The target is a Rieske domain-containing protein: MLPTASSPDTALLAAGAVRDLPPGGRKLVFTPGGQSILLLNVEGEFYALENSCPHAGASMAGGNCDAHVLSCPAHGLKFDIRSGRCTASPQMTIPLYEVLVRQGLLWLKPPDNCC

The starting binder is a nanobody (VHH): QVQLVESGGGMVQPGGSLRLSCAASGFTFENYPMSWVRRAPGKGPEWVSVIANYYGITSYADSVEGRFTISRDNAKNTLYLQMNSLKPEDTALYYCARADLRTDLSFEYWGQGTQVTVSS

Predicted starting complex, target first:
Amino acid sequence: MLPTASSPDTALLAAGAVRDLPPGGRKLVFTPGGQSILLLNVEGEFYALENSCPHAGASMAGGNCDAHVLSCPAHGLKFDIRSGRCTASPQMTIPLYEVLVRQGLLWLKPPDNCC
Amino acid sequence: QVQLVESGGGMVQPGGSLRLSCAASGFTFENYPMSWVRRAPGKGPEWVSVIANYYGITSYADSVEGRFTISRDNAKNTLYLQMNSLKPEDTALYYCARADLRTDLSFEYWGQGTQVTVSS
């Protein structure tokens, strides 16, 4: 049986070792195409989102994260990292990446409608 | 057809070294993470190591970390496992596998294996 080949747009991206991102930690990961992704460990749960605030394009990496609410450091807009939605304007969203924990690594799966 | 052919196994004394190779064909090798898996006598499969398709990121089972090194040569469609400081516990049939990380790490494609025997 021939495998279904993944296209580069749907390929999984290794995001480093699980042990290197402890609870409360965050890091940036870059796609081969240069997209910046913010990866967060919130109390043992992993979340990944495009590292660009949809309001003005600011990096989200420096933002405060209170429970599952990440604040954009530029203008303070708050986003639920589980859905990518802005709490004040739910039509404003940040694309999310699914995070898989496999074989000691974190892996990112791009959203179906990304890019 | 996806094919994975392992080689390089053999018999070695404890503390010895072996280098396993896996020749891949029938798919775009560079687009897939690749793993080594082993099966010791009377035991089920045990994951050994994975190498990502991008950036050369690797991971190892605790039992082999520091002793084994996974690598790949995408130009030759070949996966390698350098095994140093071998122990009798490393005796197993070693398989090269294409990792499908989207479906719970099923070993959908793997070879027939190459035997490694570490005898005291």

The site centres on the target's strand residues L13, A14, R102, L105 and W107 and its loop residues L12 and Q103. The nanobody covers it with its three binding loops, CDR1 to CDR3, and part of its framework. Numbering is sequential along each chain and follows no antibody scheme.

All structures and outcomes here are computed predictions, with no affinity measured. Each trial mutates the parent, meaning the best design so far.

## Trial 1

In S59D/L101V/R102N, binder S59 starts out hydrogen-bonded to the target's Q103 backbone, and L101 lies against target L12, R102 and W107. The binder's own R102 only grazes the surface.

The variant is predicted to bind much more weakly and is dropped. No reliable pose emerges, so the loss cannot be traced to a particular contact.

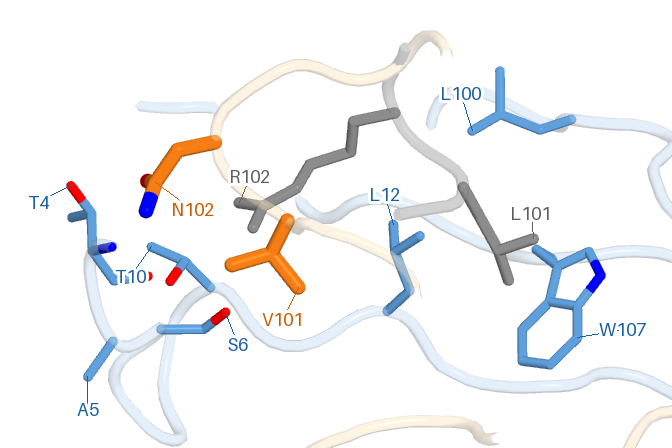
L101V and R102N overlaid on the parent's pose near target L12 and W107, with old side chains gray, new ones orange and target residues blue. Each close-up shows one of several predicted models, with close polar atoms joined by dashes; the text counts only contacts that most of the models share.

## Trial 2

G26R/Y55G/L105Y alters all three loops. Binder Y55 touches target L13 and hydrogen-bonds to the backbone of F30 and T31. Binder G26 and L105 make little or no contact.

Predicted binding is far weaker, with no dependable pose, and the parent stays. Glycine may loosen CDR2, though either accompanying mutation could be responsible.

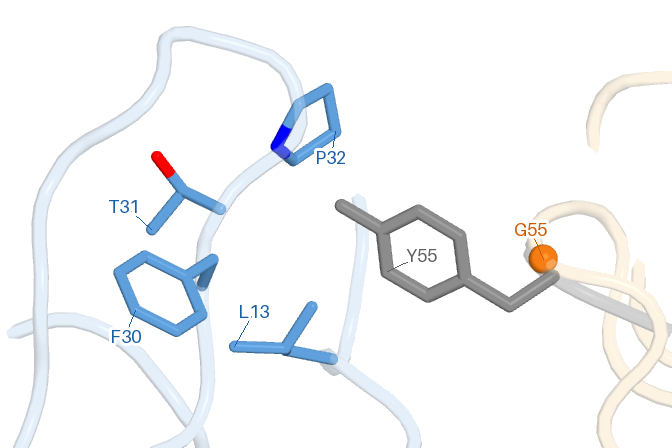
Y55G beside target L13, F30, T31 and P32.

## Trial 3

P33L/I57K replaces a CDR1 proline resting on target W107 and a CDR2 isoleucine against target A14 and L105.

The pair is predicted to bind much more weakly and is discarded. Its placement is uncertain, but lysine plausibly brings an unwelcome charge to a nonpolar patch, while losing proline may relax CDR1.

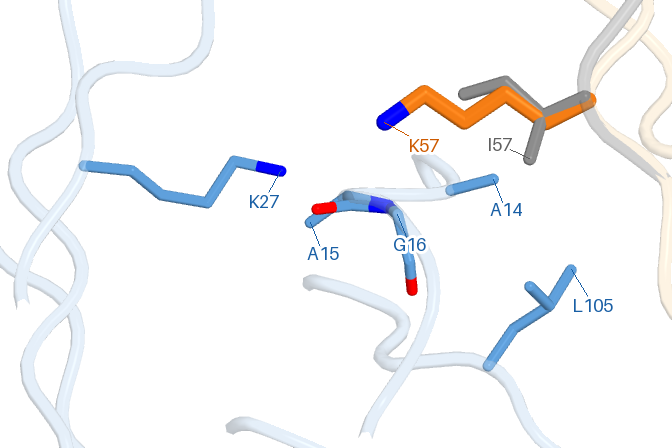
I57K overlaid on the parent's pose near target A14, G16 and L105.

## Trial 4

L101I/R102V changes neighbours in CDR3. Binder L101 contacts target L12, R102 and W107, while binder R102 skims target S6, T10, L12 and L100.

This variant is predicted to bind more tightly and becomes the parent. I101 keeps leucine's partners and adds a backbone hydrogen bond to target R102, and V102 settles against target L12. Both side chains branch close to the backbone, which may favor an extended shape suited to this surface.

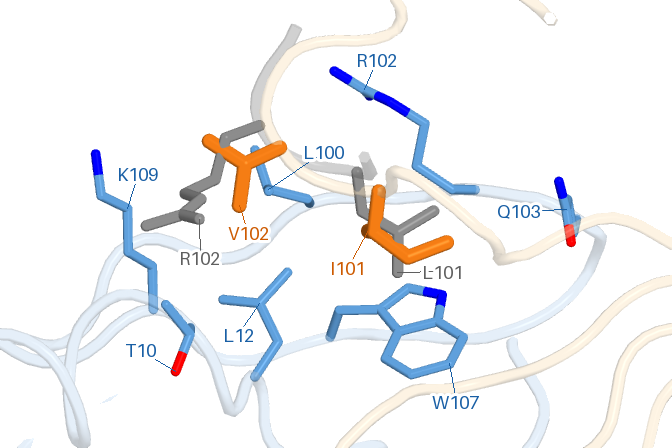
L101I and R102V beside target L12, R102 and W107.

## Trial 5

V50I/I101R enlarges two residues that share target W107. Binder V50 also touches target Q103, and I101 reaches target L12 and R102.

The result is predicted to bind far more weakly and is set aside. There is no trustworthy pose, but a long, charged arginine probably fits poorly between nonpolar groups and the target's own arginine.

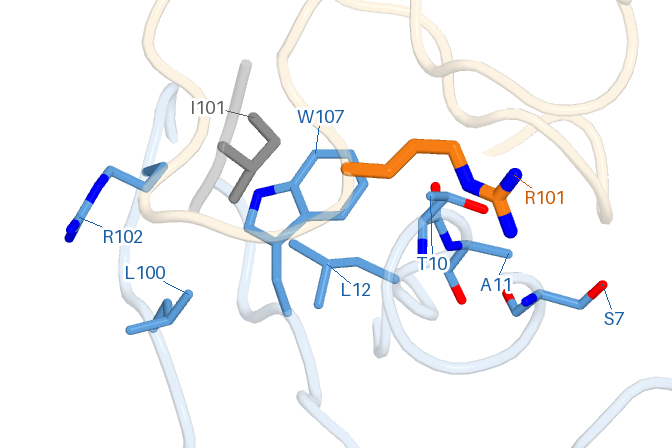
I101R overlaid on the parent's pose near target L12, R102 and W107.

## Trial 6

S35H/I57T replaces a CDR1 serine hydrogen-bonded to target Q103, along with the isoleucine on target A14 and L105.

The parent stays, as predicted binding is much weaker and the pose unresolved. Histidine may crowd the space serine occupied, and threonine offers less nonpolar surface than isoleucine.

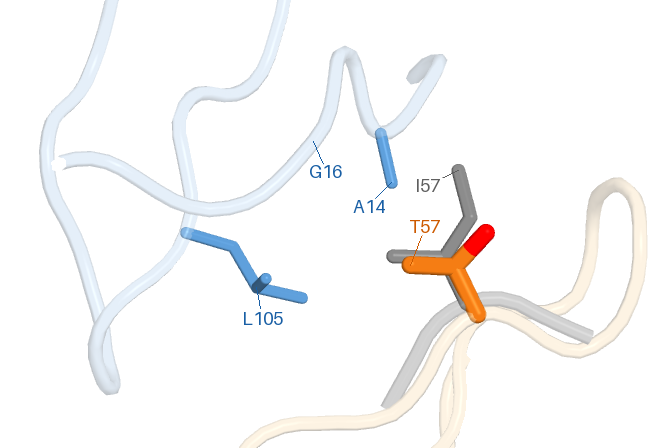
I57T overlaid on the parent's pose near target A14, G16 and L105.

## Trial 7

In N53Q/T103R/F107Y, only binder N53 starts with a steady contact, a hydrogen bond from CDR2 to the target's L12 backbone.

The variant is predicted to bind much more tightly, and all three mutations carry forward. Q53 bonds to the backbone of both target D9 and L12, while R103 and Y107 in CDR3 find no steady partner. Binder Y32, Y55 and I57 gain contacts with target S7, P32 and G16, respectively. Glutamine's extra reach is a plausible explanation, although it is not tested alone.

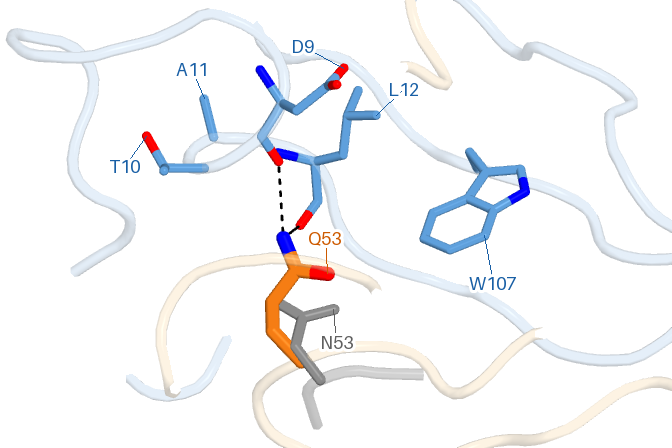
N53Q beside target D9, T10 and L12.

## Trial 8

I57L/A99T changes the isoleucine now covering target A14, G16 and L105, plus a CDR3 alanine that brushes target D9.

Binding is predicted to weaken sharply, so neither is kept. L57 trades target L105 for A15, T99 has no steady contact, and binder S35 loses its bond to target Q103. Leucine and isoleucine are the same size, so shape may matter here as well as hydrophobicity.

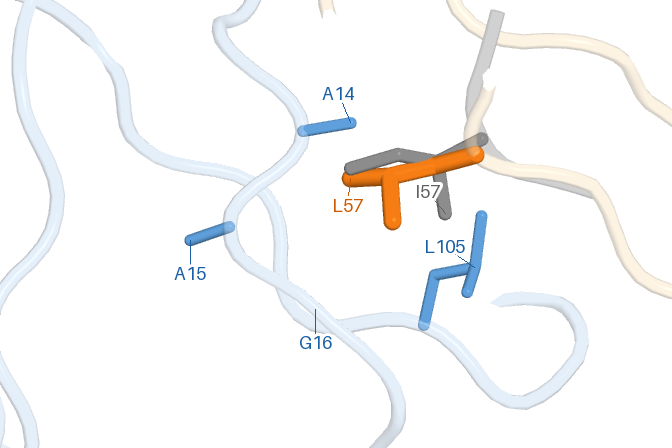
I57L beside target A14, A15, G16 and L105.

## Trial 9

S35N/Y55T replaces the serine bonded to target Q103 and the tyrosine spanning target L13 and F30 to P32.

The design is predicted to bind far more weakly and is dropped. The pose shifts, leaving N35 scarcely reaching target Q103 and T55 without a steady partner. CDR1 also loses contacts with target S7 and T10, which gains elsewhere apparently fail to offset.

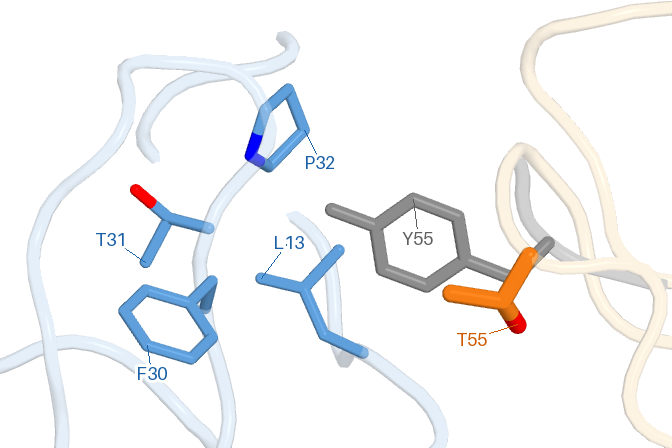
Y55T with target L13, F30, T31 and P32.

## Trial 10

Y55F/I101W removes the tyrosine's hydroxyl and enlarges position 101. In the parent, Y55 bonds to the target's F30 and T31 backbone. I101 touches target L12, R102 and W107, and its backbone bonds to target D9 and R102.

Much weaker binding is predicted, leaving the parent in place. F55 touches only target F30, and W101 only target L12. Both positions lose their hydrogen bonds, as does binder W47 with target Q103. Tryptophan may be too bulky to seat CDR3.

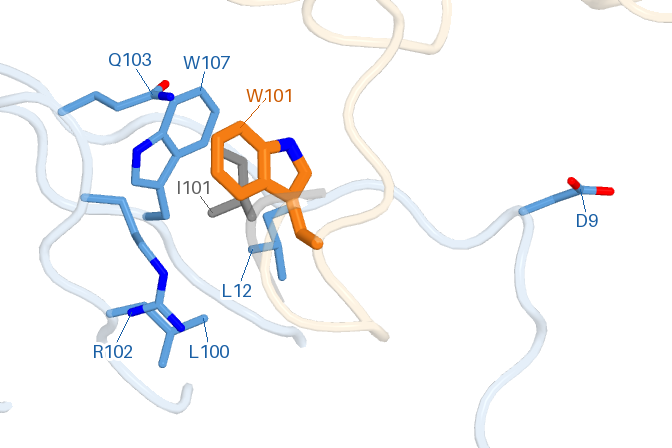
I101W with target D9, L12, R102 and W107.

## Trial 11

Q53N/I101L restores two starting residues. Binder Q53 currently bonds to target D9 and L12, and I101 to target D9 and R102.

The reversion is predicted to bind much more weakly and is discarded. N53 only grazes target L12 and W107, and L101 keeps its packing but lacks the bond to target D9. Losing both links to that residue probably contributes.

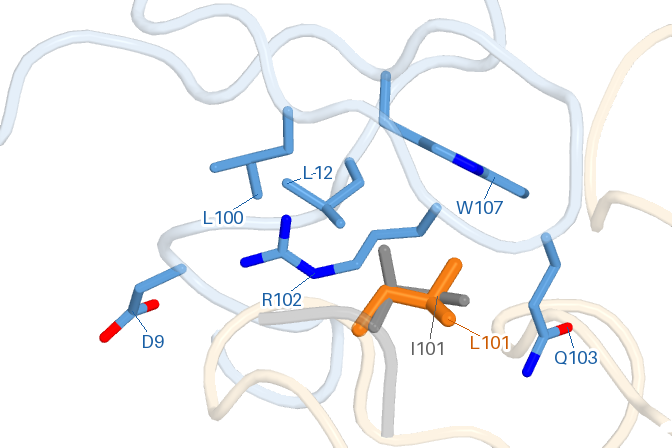
I101L beside target D9, L12, R102 and W107.

## Trial 12

In Y54H/D100G, the original CDR2 tyrosine bonds to the target's T10 backbone and touches its P32. The CDR3 aspartate sits near target D9, another negative charge.

Predicted binding falls steeply, and the parent is retained. With no credible pose, the cause is unclear. Any relief of repulsion may be outweighed by a floppier CDR3 or the loss of tyrosine's contacts.

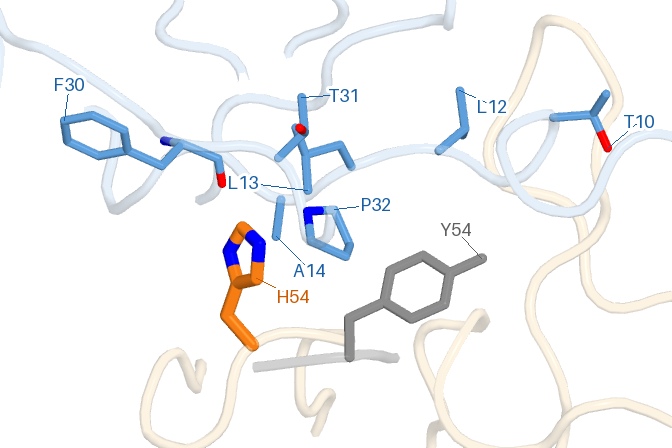
Y54H with target T10, L13 and P32.

## Trial 13

Y55T/D100A/I101D replaces the tyrosine on target L13 and P32, the aspartate near target D9, and the isoleucine against target L12, R102 and W107.

This combination is predicted to bind far more weakly and is dropped. The binder shifts, T55 merely skims target L13 and A14, and neither A100 nor D101 holds a contact. Burying aspartate on a largely nonpolar patch is probably costly.

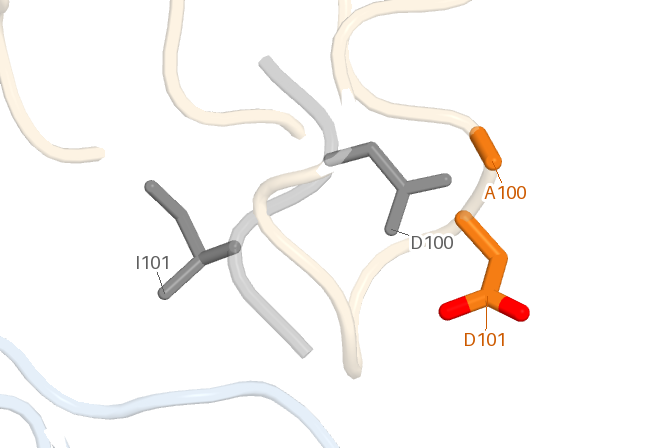
D100A and I101D, with the parent overlaid on the variant's pose and no target residues drawn.

## Trial 14

Y32L/Y55N removes two aromatic rings. Binder Y32 rests on target S7 and T10, while Y55 touches target L13 and P32 and bonds to the F30 and T31 backbone.

The variant is predicted to bind more tightly and takes over as parent. L32 keeps tyrosine's partners and adds target D9, and N55 bonds to the target's A14 backbone. Binder P33, R98 and A99 gain contacts with target D9, A5 and Q103, respectively. A ring at 55 thus seems dispensable here, perhaps because asparagine finds another backbone partner.

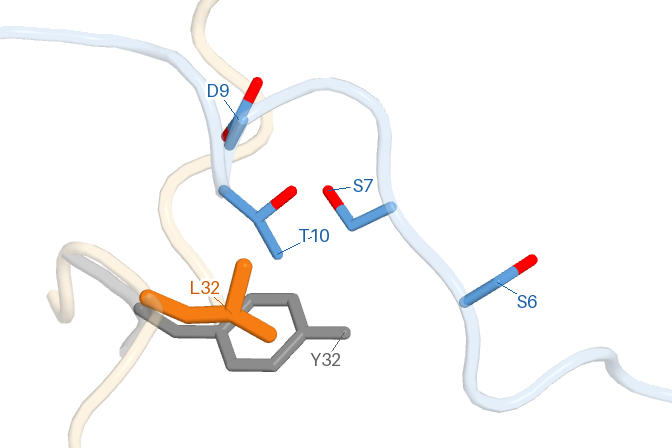
Y32L beside target S7, D9 and T10.

## Trial 15

D104L/Y109R changes a CDR3 aspartate that forms a salt bridge with target R102 and a tyrosine with no steady contact.

Predicted binding is about the same, so the parent stays. L104 still touches target R102 but cannot pair with its charge, while R109 reaches target L2 and P3. New contacts along the target's N-terminus may balance the lost bridge, or neither may matter much.

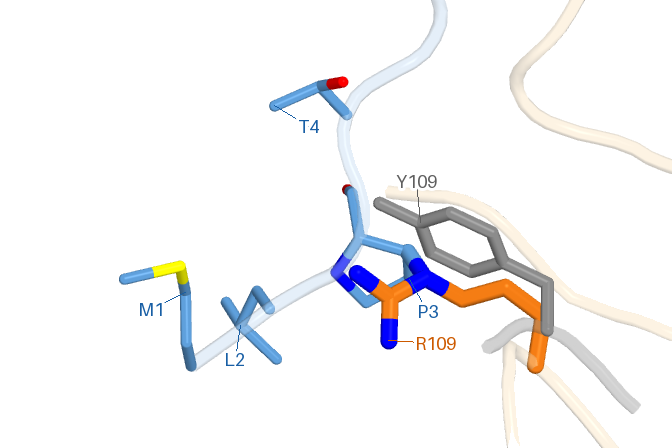
Y109R beside target M1, L2, P3 and T4.

## Trial 16

I101L/Y109G alters the isoleucine now nestled among target D9, L12, R102, Q103 and W107, together with the unengaged binder Y109.

The pair is predicted to bind much more weakly and is set aside. The pose shifts, L101 has no steady contact, and binder L32 and P33 leave target D9. Leucine makes contacts here in earlier designs, so glycine's flexibility may share the blame.

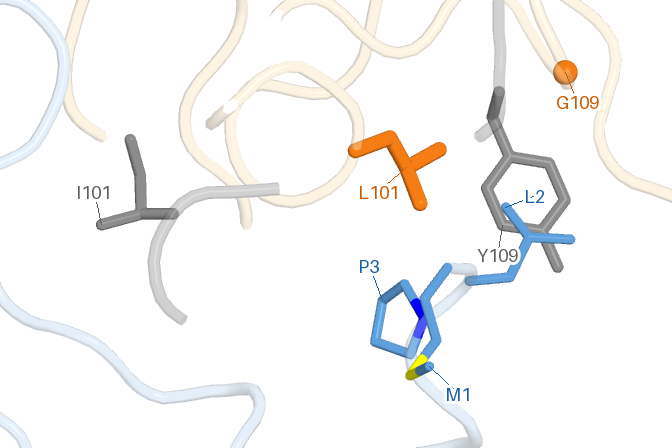
I101L and Y109G, with the parent overlaid on the variant's pose and target M1, L2 and P3 drawn.

## Trial 17

L32M/S59T/I101V makes three conservative swaps. Binder L32 lies on target S7, D9 and T10, S59 bonds to the target's Q103 backbone, and I101 sits between target D9, L12, R102, Q103 and W107.

Far weaker binding is predicted, with no reliable pose, and the parent stands. Small shape changes may add up in a snug interface, but none can be singled out.

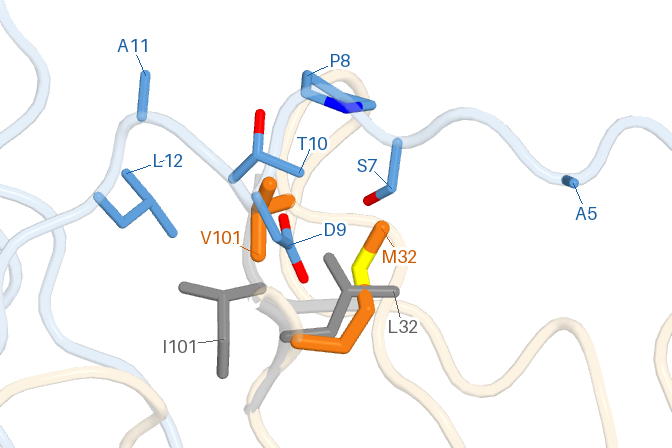
L32M and I101V overlaid on the parent's pose near target S7, D9, T10 and L12.

## What the target asks of a binder

The overall best design comes from trial 14: QVQLVESGGGMVQPGGSLRLSCAASGFTFENLPMSWVRRAPGKGPEWVSVIAQYNGITSYADSVEGRFTISRDNAKNTLYLQMNSLKPEDTALYYCARADIVRDLSYEYWGQGTQVTVSS

It carries Y32L/N53Q/Y55N/L101I/R102V/T103R/F107Y, has a confidently modelled interface, and is predicted to bind much more tightly than the start.

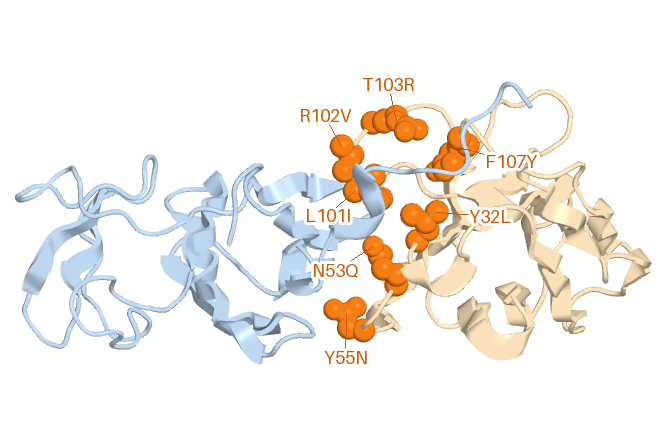
The final complex, with the target pale blue, the binder pale orange and mutated side chains as orange spheres.

The predictions favor a compact nonpolar core: binder P33, V50, A52 and I101 on target W107, I57 on target A14, G16 and L105, and L32 and V102 along the target's S7 to L12 stretch. Around it they favor hydrogen bonds, from binder S35, W47, S59 and Y107 to target Q103, and from Q53, Y54 and N55 to the target backbone between D9 and A14. Acidic framework residues D62 and E65 pair with target R19, though neither is varied.

Because the mutations come in groups, the warnings are tentative. The predictions argue against charge or bulk at binder position 101, polar residues at 57, larger side chains at 35 and 59, and new glycines in the loops. At 57 and 101 they favor isoleucine even over leucine, suggesting that this target rewards a close match in shape.